Q: The target is the FKBP-type PPIase domain of trigger factor from Leptospira borgpetersenii serovar Hardjo-bovis: GDIIDMEYTVCEKGQEPKNASNTSNDYHLGHENNLKGFDENLYGLGVGDRKEFSHTFPEDYLQNEVAGKTFEYSVTIKALYVNILP

The starting binder is a nanobody: QVQLVESGGGLVQPGRSLRLSCAASGYSIYNYDLAWYRQAPGKQRELVASIGRALVIIYADSVKGRFTISRDNGKNTVYLQMNSLKPEDTAVYYCNVGSGGYWGQGTQVTVSS

The two are predicted to dock like this:
């Protein structure tokens, strides 16, 4: 899969979004260990595209602070790299 | 063999900044939840900051607005930027990967005049 750099905000559904955005660099789309159902929101986006979506964590997620909760994202694609394999 | 190596600790005056790094080897961090914990003498280890696989960031109330967690998957490294340091921040800081599965050896941060 492709590798992307993105700028994003995320907050729990029903909470007010924070003002500061965050950055995630070298995110590997489609990696087998990525959270299931998350990457589908990012496919088809190009540099400069912005998308808002929500994602609900499984009830049995190991990180208790997020387990079973729904988060709302706003993501802007800052860079896109094609994974060049030999 | 999974290994985590923390660095960037030291002795600094109140109000100064430090940047902690945790370099991982034996696996790629972009597949895991990442966290920094700290433990002061005589205290229980406490969560400082975490950043998850789905990009959710959590901070302890005592560090919000002063500390920033980030990850660099290309360098297989997680960072903790610590600004406006206070004596209360004195502790050994530990990198944690996999929601408690892997721990580093820790790096000492001392904030004192």
């Amino acid at each position: 899969g492709d590798i992307i750099d993105m700028e994003y905000t995320v907050c729990e559904k029903g909470q007010e979004p924070k003002n500061a955005s965050n950055t995630s660099n070298d995110y590997h789309l489609g990696h087998e260990n990525n959270l299931k159902g998350f990457d589908e929101n990012l496919y088809g986006l190009g540099v400069g595209d912005r998308k808002e979506f929500s994602h609900t964590f499984p009830e049995d997620y190991l990180q208790n602070e997020v387990a079973g909760k729904t988060f709302e994202y706003s993501v802007t694609i800052k860079a896109l790299y094609v994974n060049i394999l030999p | 063999q999974v290994q985590l190596v923390e660095s960037g600790g030291g002795l600094v005056q109140p109000g100064r900044s430090l940047r902690l790094s945790c370099a991982a080897s034996g696996y790629s961090i972009y597949n895991y939840d990442l966290a920094w914990y700290r433990q002061a003498p005589g205290k229980q280890r406490e969560l400082v900051a975490s950043i998850g696989r789905a990009l959710v960031i959590i901070y302890a109330d005592s560090v919000k607005g002063r500390f920033t967690i980030s990850r660099d998957n290309g360098k297989n490294t997680v960072y903790l930027q610590m600004n406006s340091l206070k004596p209360e921040d004195t502790a050994v800081y530990y990198c944690n990967v996999g929601s408690g599965g892997y721990w580093g050896q820790g790096t000492q941060v001392t904030v004192s005049s």

Where do they meet?

A: The nanobody, mainly through CDR2, covers target strand residues such as Tyr8, Phe57 and Tyr73, and loops bearing Asn33, Leu35 and Tyr61. Numbering is sequential along each chain, without an antibody scheme. All structures and outcomes here are computed, and none is confirmed by experiment. Each step is compared with the baseline, the best design so far.

Q: Binder Arg53 hydrogen-bonds to target Tyr61 and the Asn33 backbone, while binder Ala54 sits against target Leu35, Phe38 and Phe57. Is R53E/A54F likely to make the binder stickier?

A: No, it is predicted to be less sticky. No reliable placement emerges, though charge reversal or crowding could be responsible.

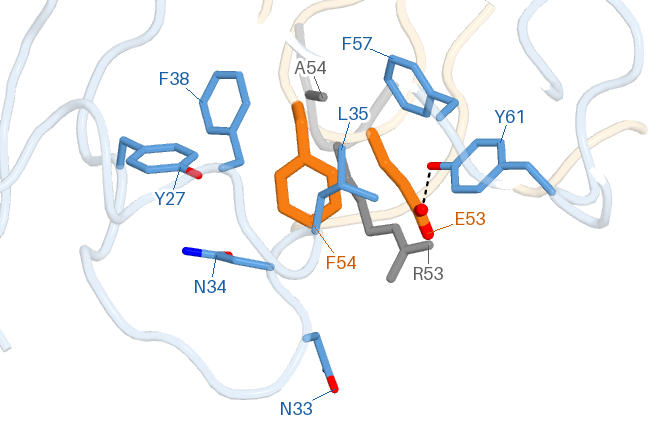
R53E/A54F, with old side chains gray, new ones orange and target residues, including Leu35, Phe57 and Tyr61, blue. Dashes in these pictures mark polar contacts in a single prediction; the description keeps to bonds found in a majority of the models.

Q: In CDR1, Asn31 hydrogen-bonds to target His31, and in CDR2, Ile57 touches target Asn22. If built, would N31T/I57N beat the baseline?

A: Probably not; it is expected to fall short. Its contacts are too uncertain to say why.

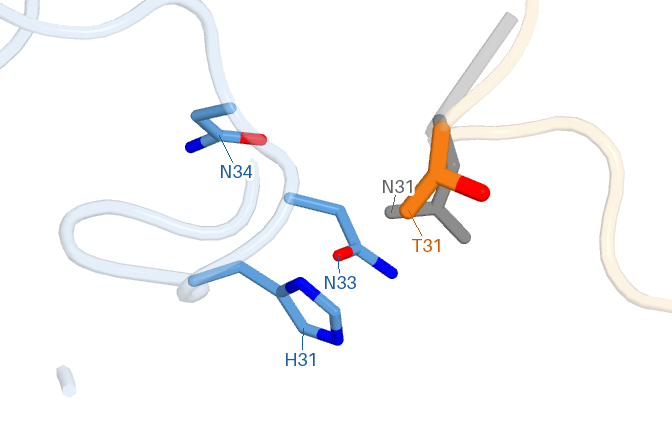
N31T beside target His31, Asn33 and Asn34.

Q: Binder Ser50 hydrogen-bonds to target Gln63, and binder Ile58 rests on target Glu65 and Val66. Would S50D/I58V be a gain or a loss?

A: A predicted loss. The geometry is unresolved, but an acid near target Glu65 or a shorter hydrophobic side chain might fit poorly.

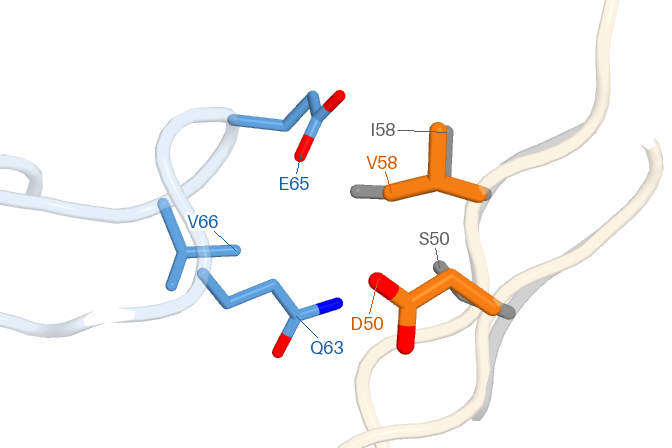
S50D/I58V beside target Gln63, Glu65 and Val66.

Q: R53W/I57V alters the binder's contacts with target Asn33, Tyr61 and Asn22. Should it be considered a gain-of-binding variant?

A: No, it is modelled to lose binding, with no dependable structure. Tryptophan may be unable to reproduce arginine's hydrogen bonds.

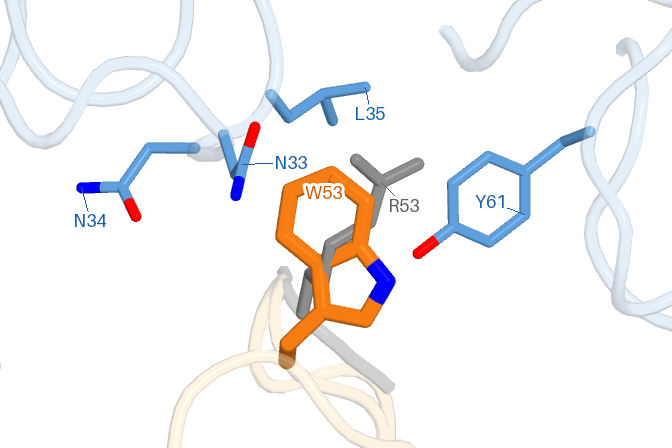
R53W near target Asn33, Leu35 and Tyr61.

Q: Binder Val56 nestles among target Phe57, Val66 and Phe71. True or false: V56L would outperform the baseline.

A: False, it is predicted to underperform. Leucine's position is uncertain, but this hydrophobic patch may lack room for it.

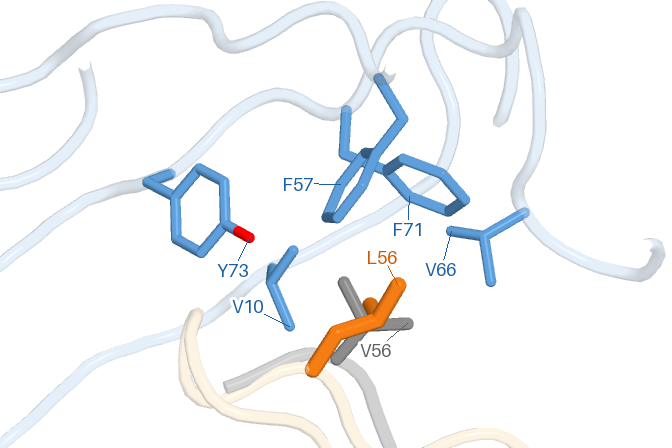
V56L among target Phe57, Val66 and Phe71.

Q: Binder Leu55 touches target Met6, Tyr8, Ser24 and Phe38, and its backbone hydrogen-bonds to that tyrosine. Is L55G likely to be stickier?

A: No, predicted binding is about unchanged, so the baseline stays. Glycine gives up the packing but keeps the bond, suggesting that the backbone matters most here.

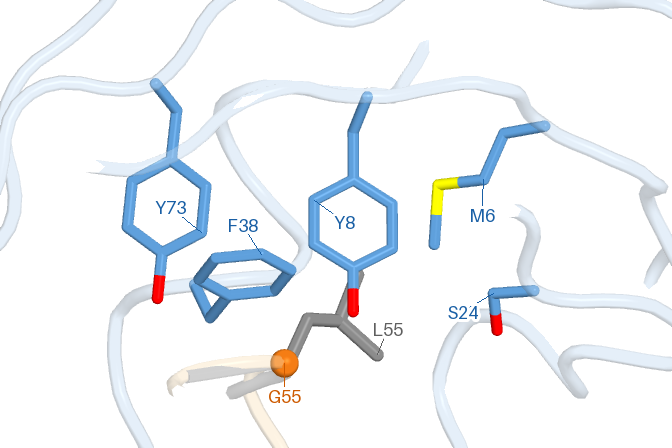
L55G near target Met6, Tyr8 and Phe38.

Q: N31G/I57T replaces the side chains meeting target His31, Asn33 and Asn22. Assuming it were built, would it beat the baseline?

A: Probably not; they come out about even in prediction, and it is set aside. Binder Gly31 has no lasting contact, and Thr57 only grazes target Tyr8 and Val10. New hydrogen bonds elsewhere, to target Asn34 and Asn25, may compensate.

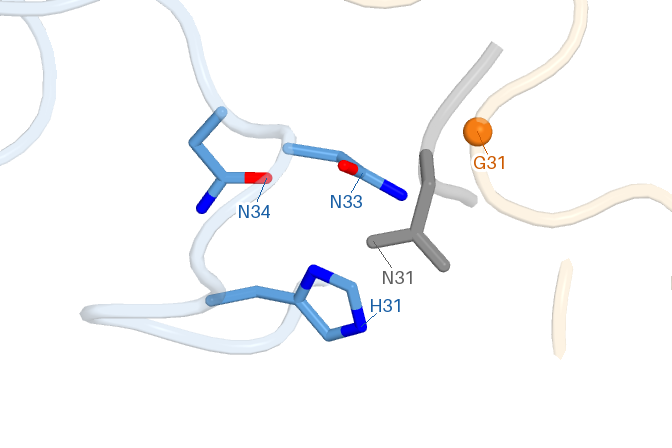
N31G beside target His31 and Asn33.

Q: R53Y/S99F replaces the arginine bonded to target Asn33 and Tyr61, plus a CDR3 serine that brushes target Leu62. Gain or loss?

A: A computed loss. The binder cannot be placed with confidence, so losing arginine's bonds is only a possible cause.

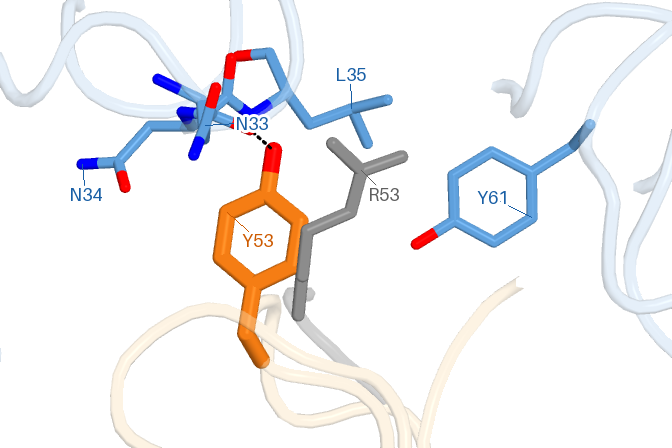
R53Y near target Asn33 and Tyr61.

Q: Binder Asn31 bonds to target His31, while Gly52 in CDR2 scarcely reaches target Gln63. Does N31A/G52Y count as a gain-of-binding variant?

A: Yes, it is predicted to gain binding and becomes the baseline. Binder Ala31 touches target Asn33, and binder Tyr52 lies against target Gln63, Glu65 and Val66. The hydrogen bond to Gln63 passes from binder Ser50 to Ser99. The ring plausibly fills empty space, although neither change is tested alone.

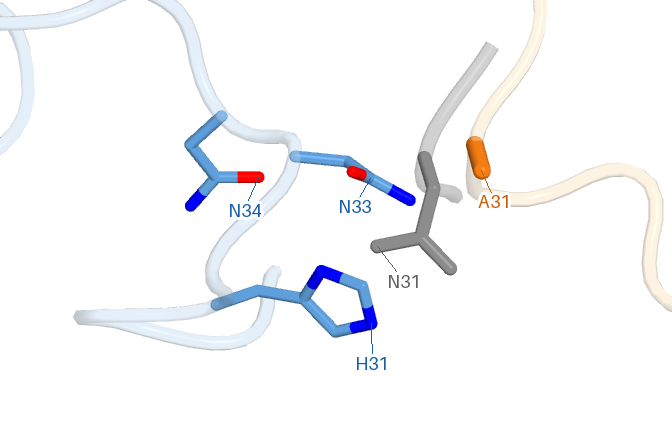
N31A beside target His31, Asn33 and Asn34.

Q: Y52I/A54V replaces that ring and the alanine facing target Leu35, Phe38 and Phe57. True or false: it would outperform the baseline.

A: False, it is expected to underperform. Binder Ile52 still reaches target Gln63 and Val66, but binder Val54 meets target Tyr27 instead of its old pocket, and its backbone bond switches from target Tyr73 to Tyr8. Branching close to the backbone may displace the loop.

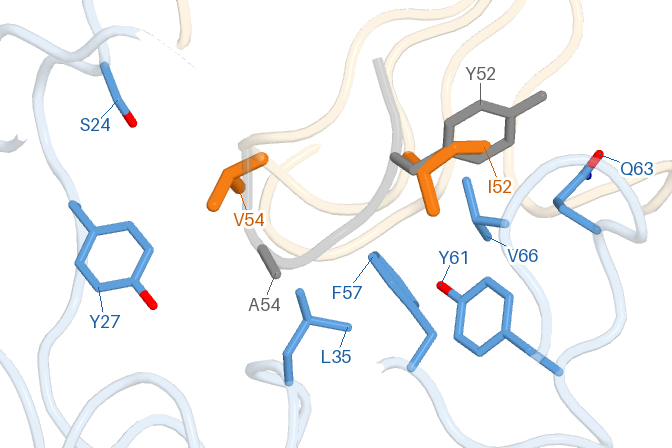
Y52I/A54V with target Tyr27, Phe57, Tyr61 and Val66.

Q: Binder Ala54 occupies that pocket, its backbone bonded to target Tyr73. Is A54N likely to make the binder stickier?

A: Yes, it is predicted to be stickier and is carried forward. Asparagine keeps those contacts and adds side-chain hydrogen bonds to target His55 and Tyr73. It apparently satisfies polar groups in an otherwise greasy pocket.

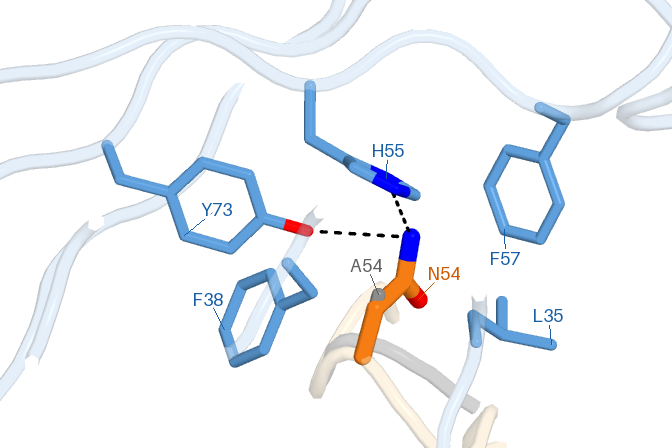
A54N among target Leu35, Phe38, His55, Phe57 and Tyr73.

Q: Binder Arg53 now touches target Leu35 besides bonding to Asn33 and Tyr61, and binder Ile58 meets target Val66 and Phe71. Would R53F/I58S, if built, beat the baseline?

A: Probably not; it is predicted to fall far short. No trustworthy arrangement appears, but the pair plausibly sacrifices both hydrogen bonding and hydrophobic contact.

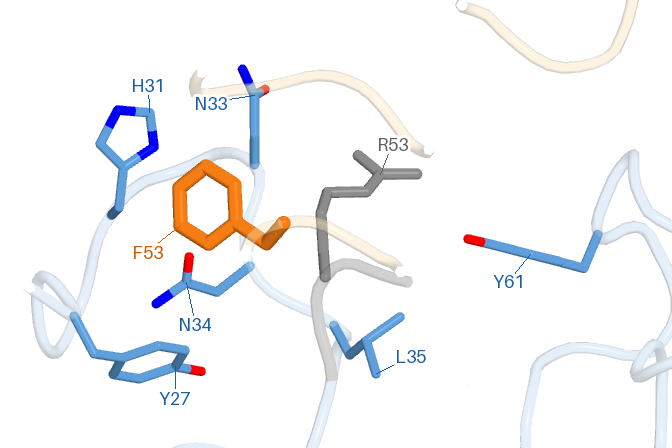
R53F near target Asn33, Leu35 and Tyr61.

Q: R53N/L55I replaces the same arginine and the leucine lying against target Met6, Tyr8, Ser24, Tyr27 and Phe38. A gain or a loss?

A: A large predicted loss. Binder Asn53 bonds to the target's Leu35 backbone instead of Asn33 and Tyr61. Binder Ile55 shifts toward target Leu35 and Tyr73 and loses the backbone bond to Tyr8. Either disruption could unseat CDR2.

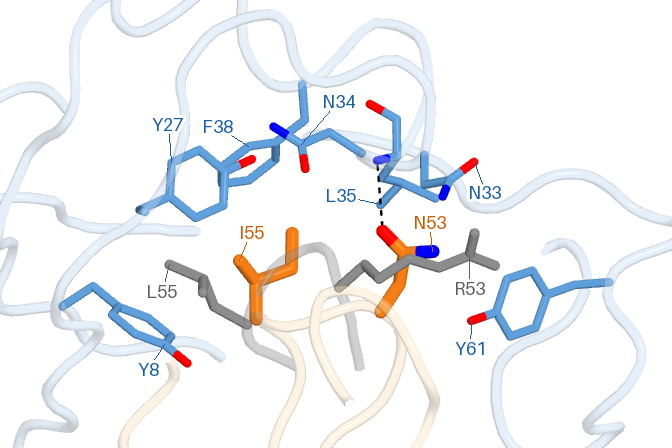
R53N/L55I with target Tyr8, Leu35, Phe38 and Tyr61.

Q: L55Y changes only that leucine, whose backbone holds target Tyr8. Should it be considered a gain-of-binding variant?

A: No, it loses binding in the prediction. Tyrosine retains most of the packing and hydrogen-bonds to target Ser24, but the bond to Tyr8 disappears. Its bulk may pull the backbone out of position.

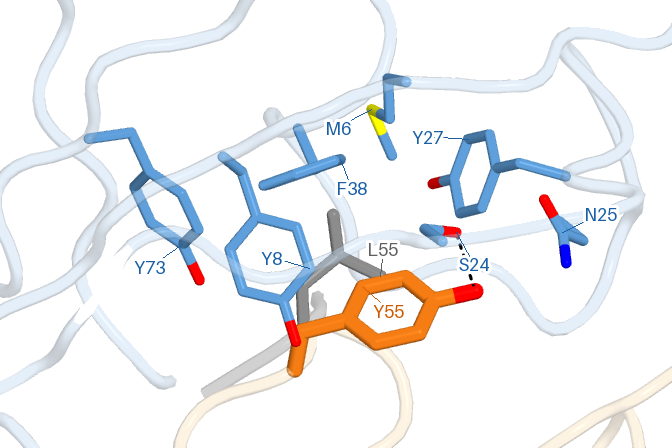
L55Y near target Met6, Tyr8, Ser24 and Tyr27.

Q: Ser28 in CDR1 has no persistent target contact, while binder Asn54 bonds to target His55 and Tyr73. True or false: S28D/N54G would outperform the baseline.

A: False, it is computed to underperform. Binder Asp28 remains unengaged, and Gly54 keeps only its backbone bond to target Tyr73. The emptied pocket is the likelier cause, though the changes are not separated.

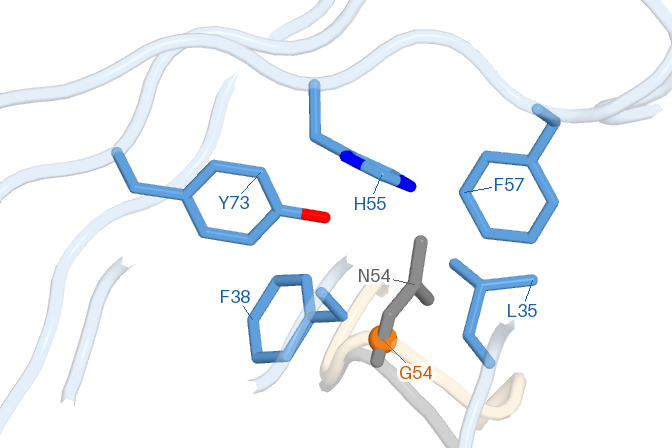
N54G among target Leu35, His55 and Tyr73.

Q: Binder Tyr52 contacts target Phe57, Tyr61, Gln63 and Val66 and hydrogen-bonds to Glu65, while binder Leu55 covers the patch around target Tyr8. Is Y52F/L55G likely to be stickier?

A: Yes, it is predicted to be stickier and becomes the baseline. Binder Phe52 keeps those ring contacts except target Glu65, and binder Gly55 keeps the bond to target Tyr8. Framework Asp72 and Asn73 gain hydrogen bonds to target Asn25, perhaps because the loop settles differently. L55G alone is neutral on the starting design, but that different background cannot assign the credit here.

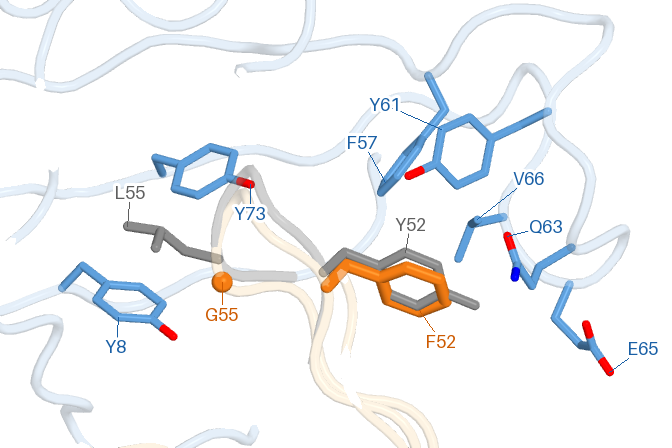
Y52F/L55G with target Tyr8, Phe57, Tyr61, Gln63 and Val66.

Q: Which design is best overall?

A: The one carrying N31A/G52F/A54N/L55G. It is predicted to bind far better than the start, with moderate confidence in its interface.

Its sequence is: QVQLVESGGGLVQPGRSLRLSCAASGYSIYAYDLAWYRQAPGKQRELVASIFRNGVIIYADSVKGRFTISRDNGKNTVYLQMNSLKPEDTAVYYCNVGSGGYWGQGTQVTVSS

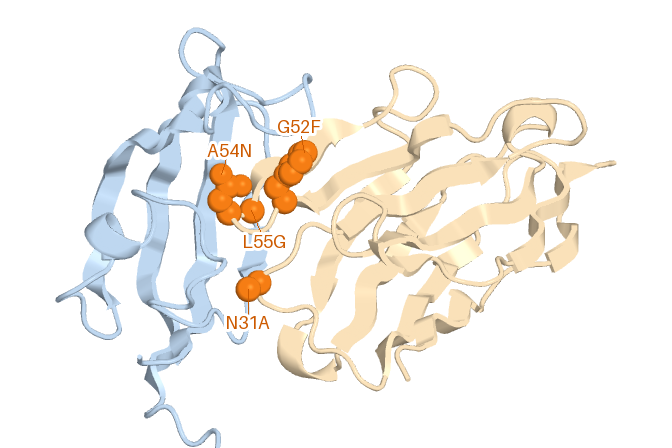
The whole final complex, with the target pale blue, the binder pale orange and side chains differing from the start as orange spheres.

Q: What does this target want from a binder?

A: The predictions favor an interface carried by CDR2. Binder position 52 suits an aromatic ring against target Phe57, Tyr61, Gln63 and Val66. Position 54 suits asparagine, which fills the pocket while bonding to target His55 and Tyr73. Position 55 needs no side chain, but appears to need its backbone bond to target Tyr8. In CDR1, position 31 tolerates a small residue.

They also favor keeping binder Arg53 for its bonds to target Asn33 and Tyr61, and binder Val56 and Ile58 for hydrophobic contact. Every replacement at 53 or 58 fares worse, though always alongside another change. They disfavor leucine at 56 and tyrosine at 55 and, less certainly because the changes are paired, isoleucine at 55 and phenylalanine, valine or glycine at 54.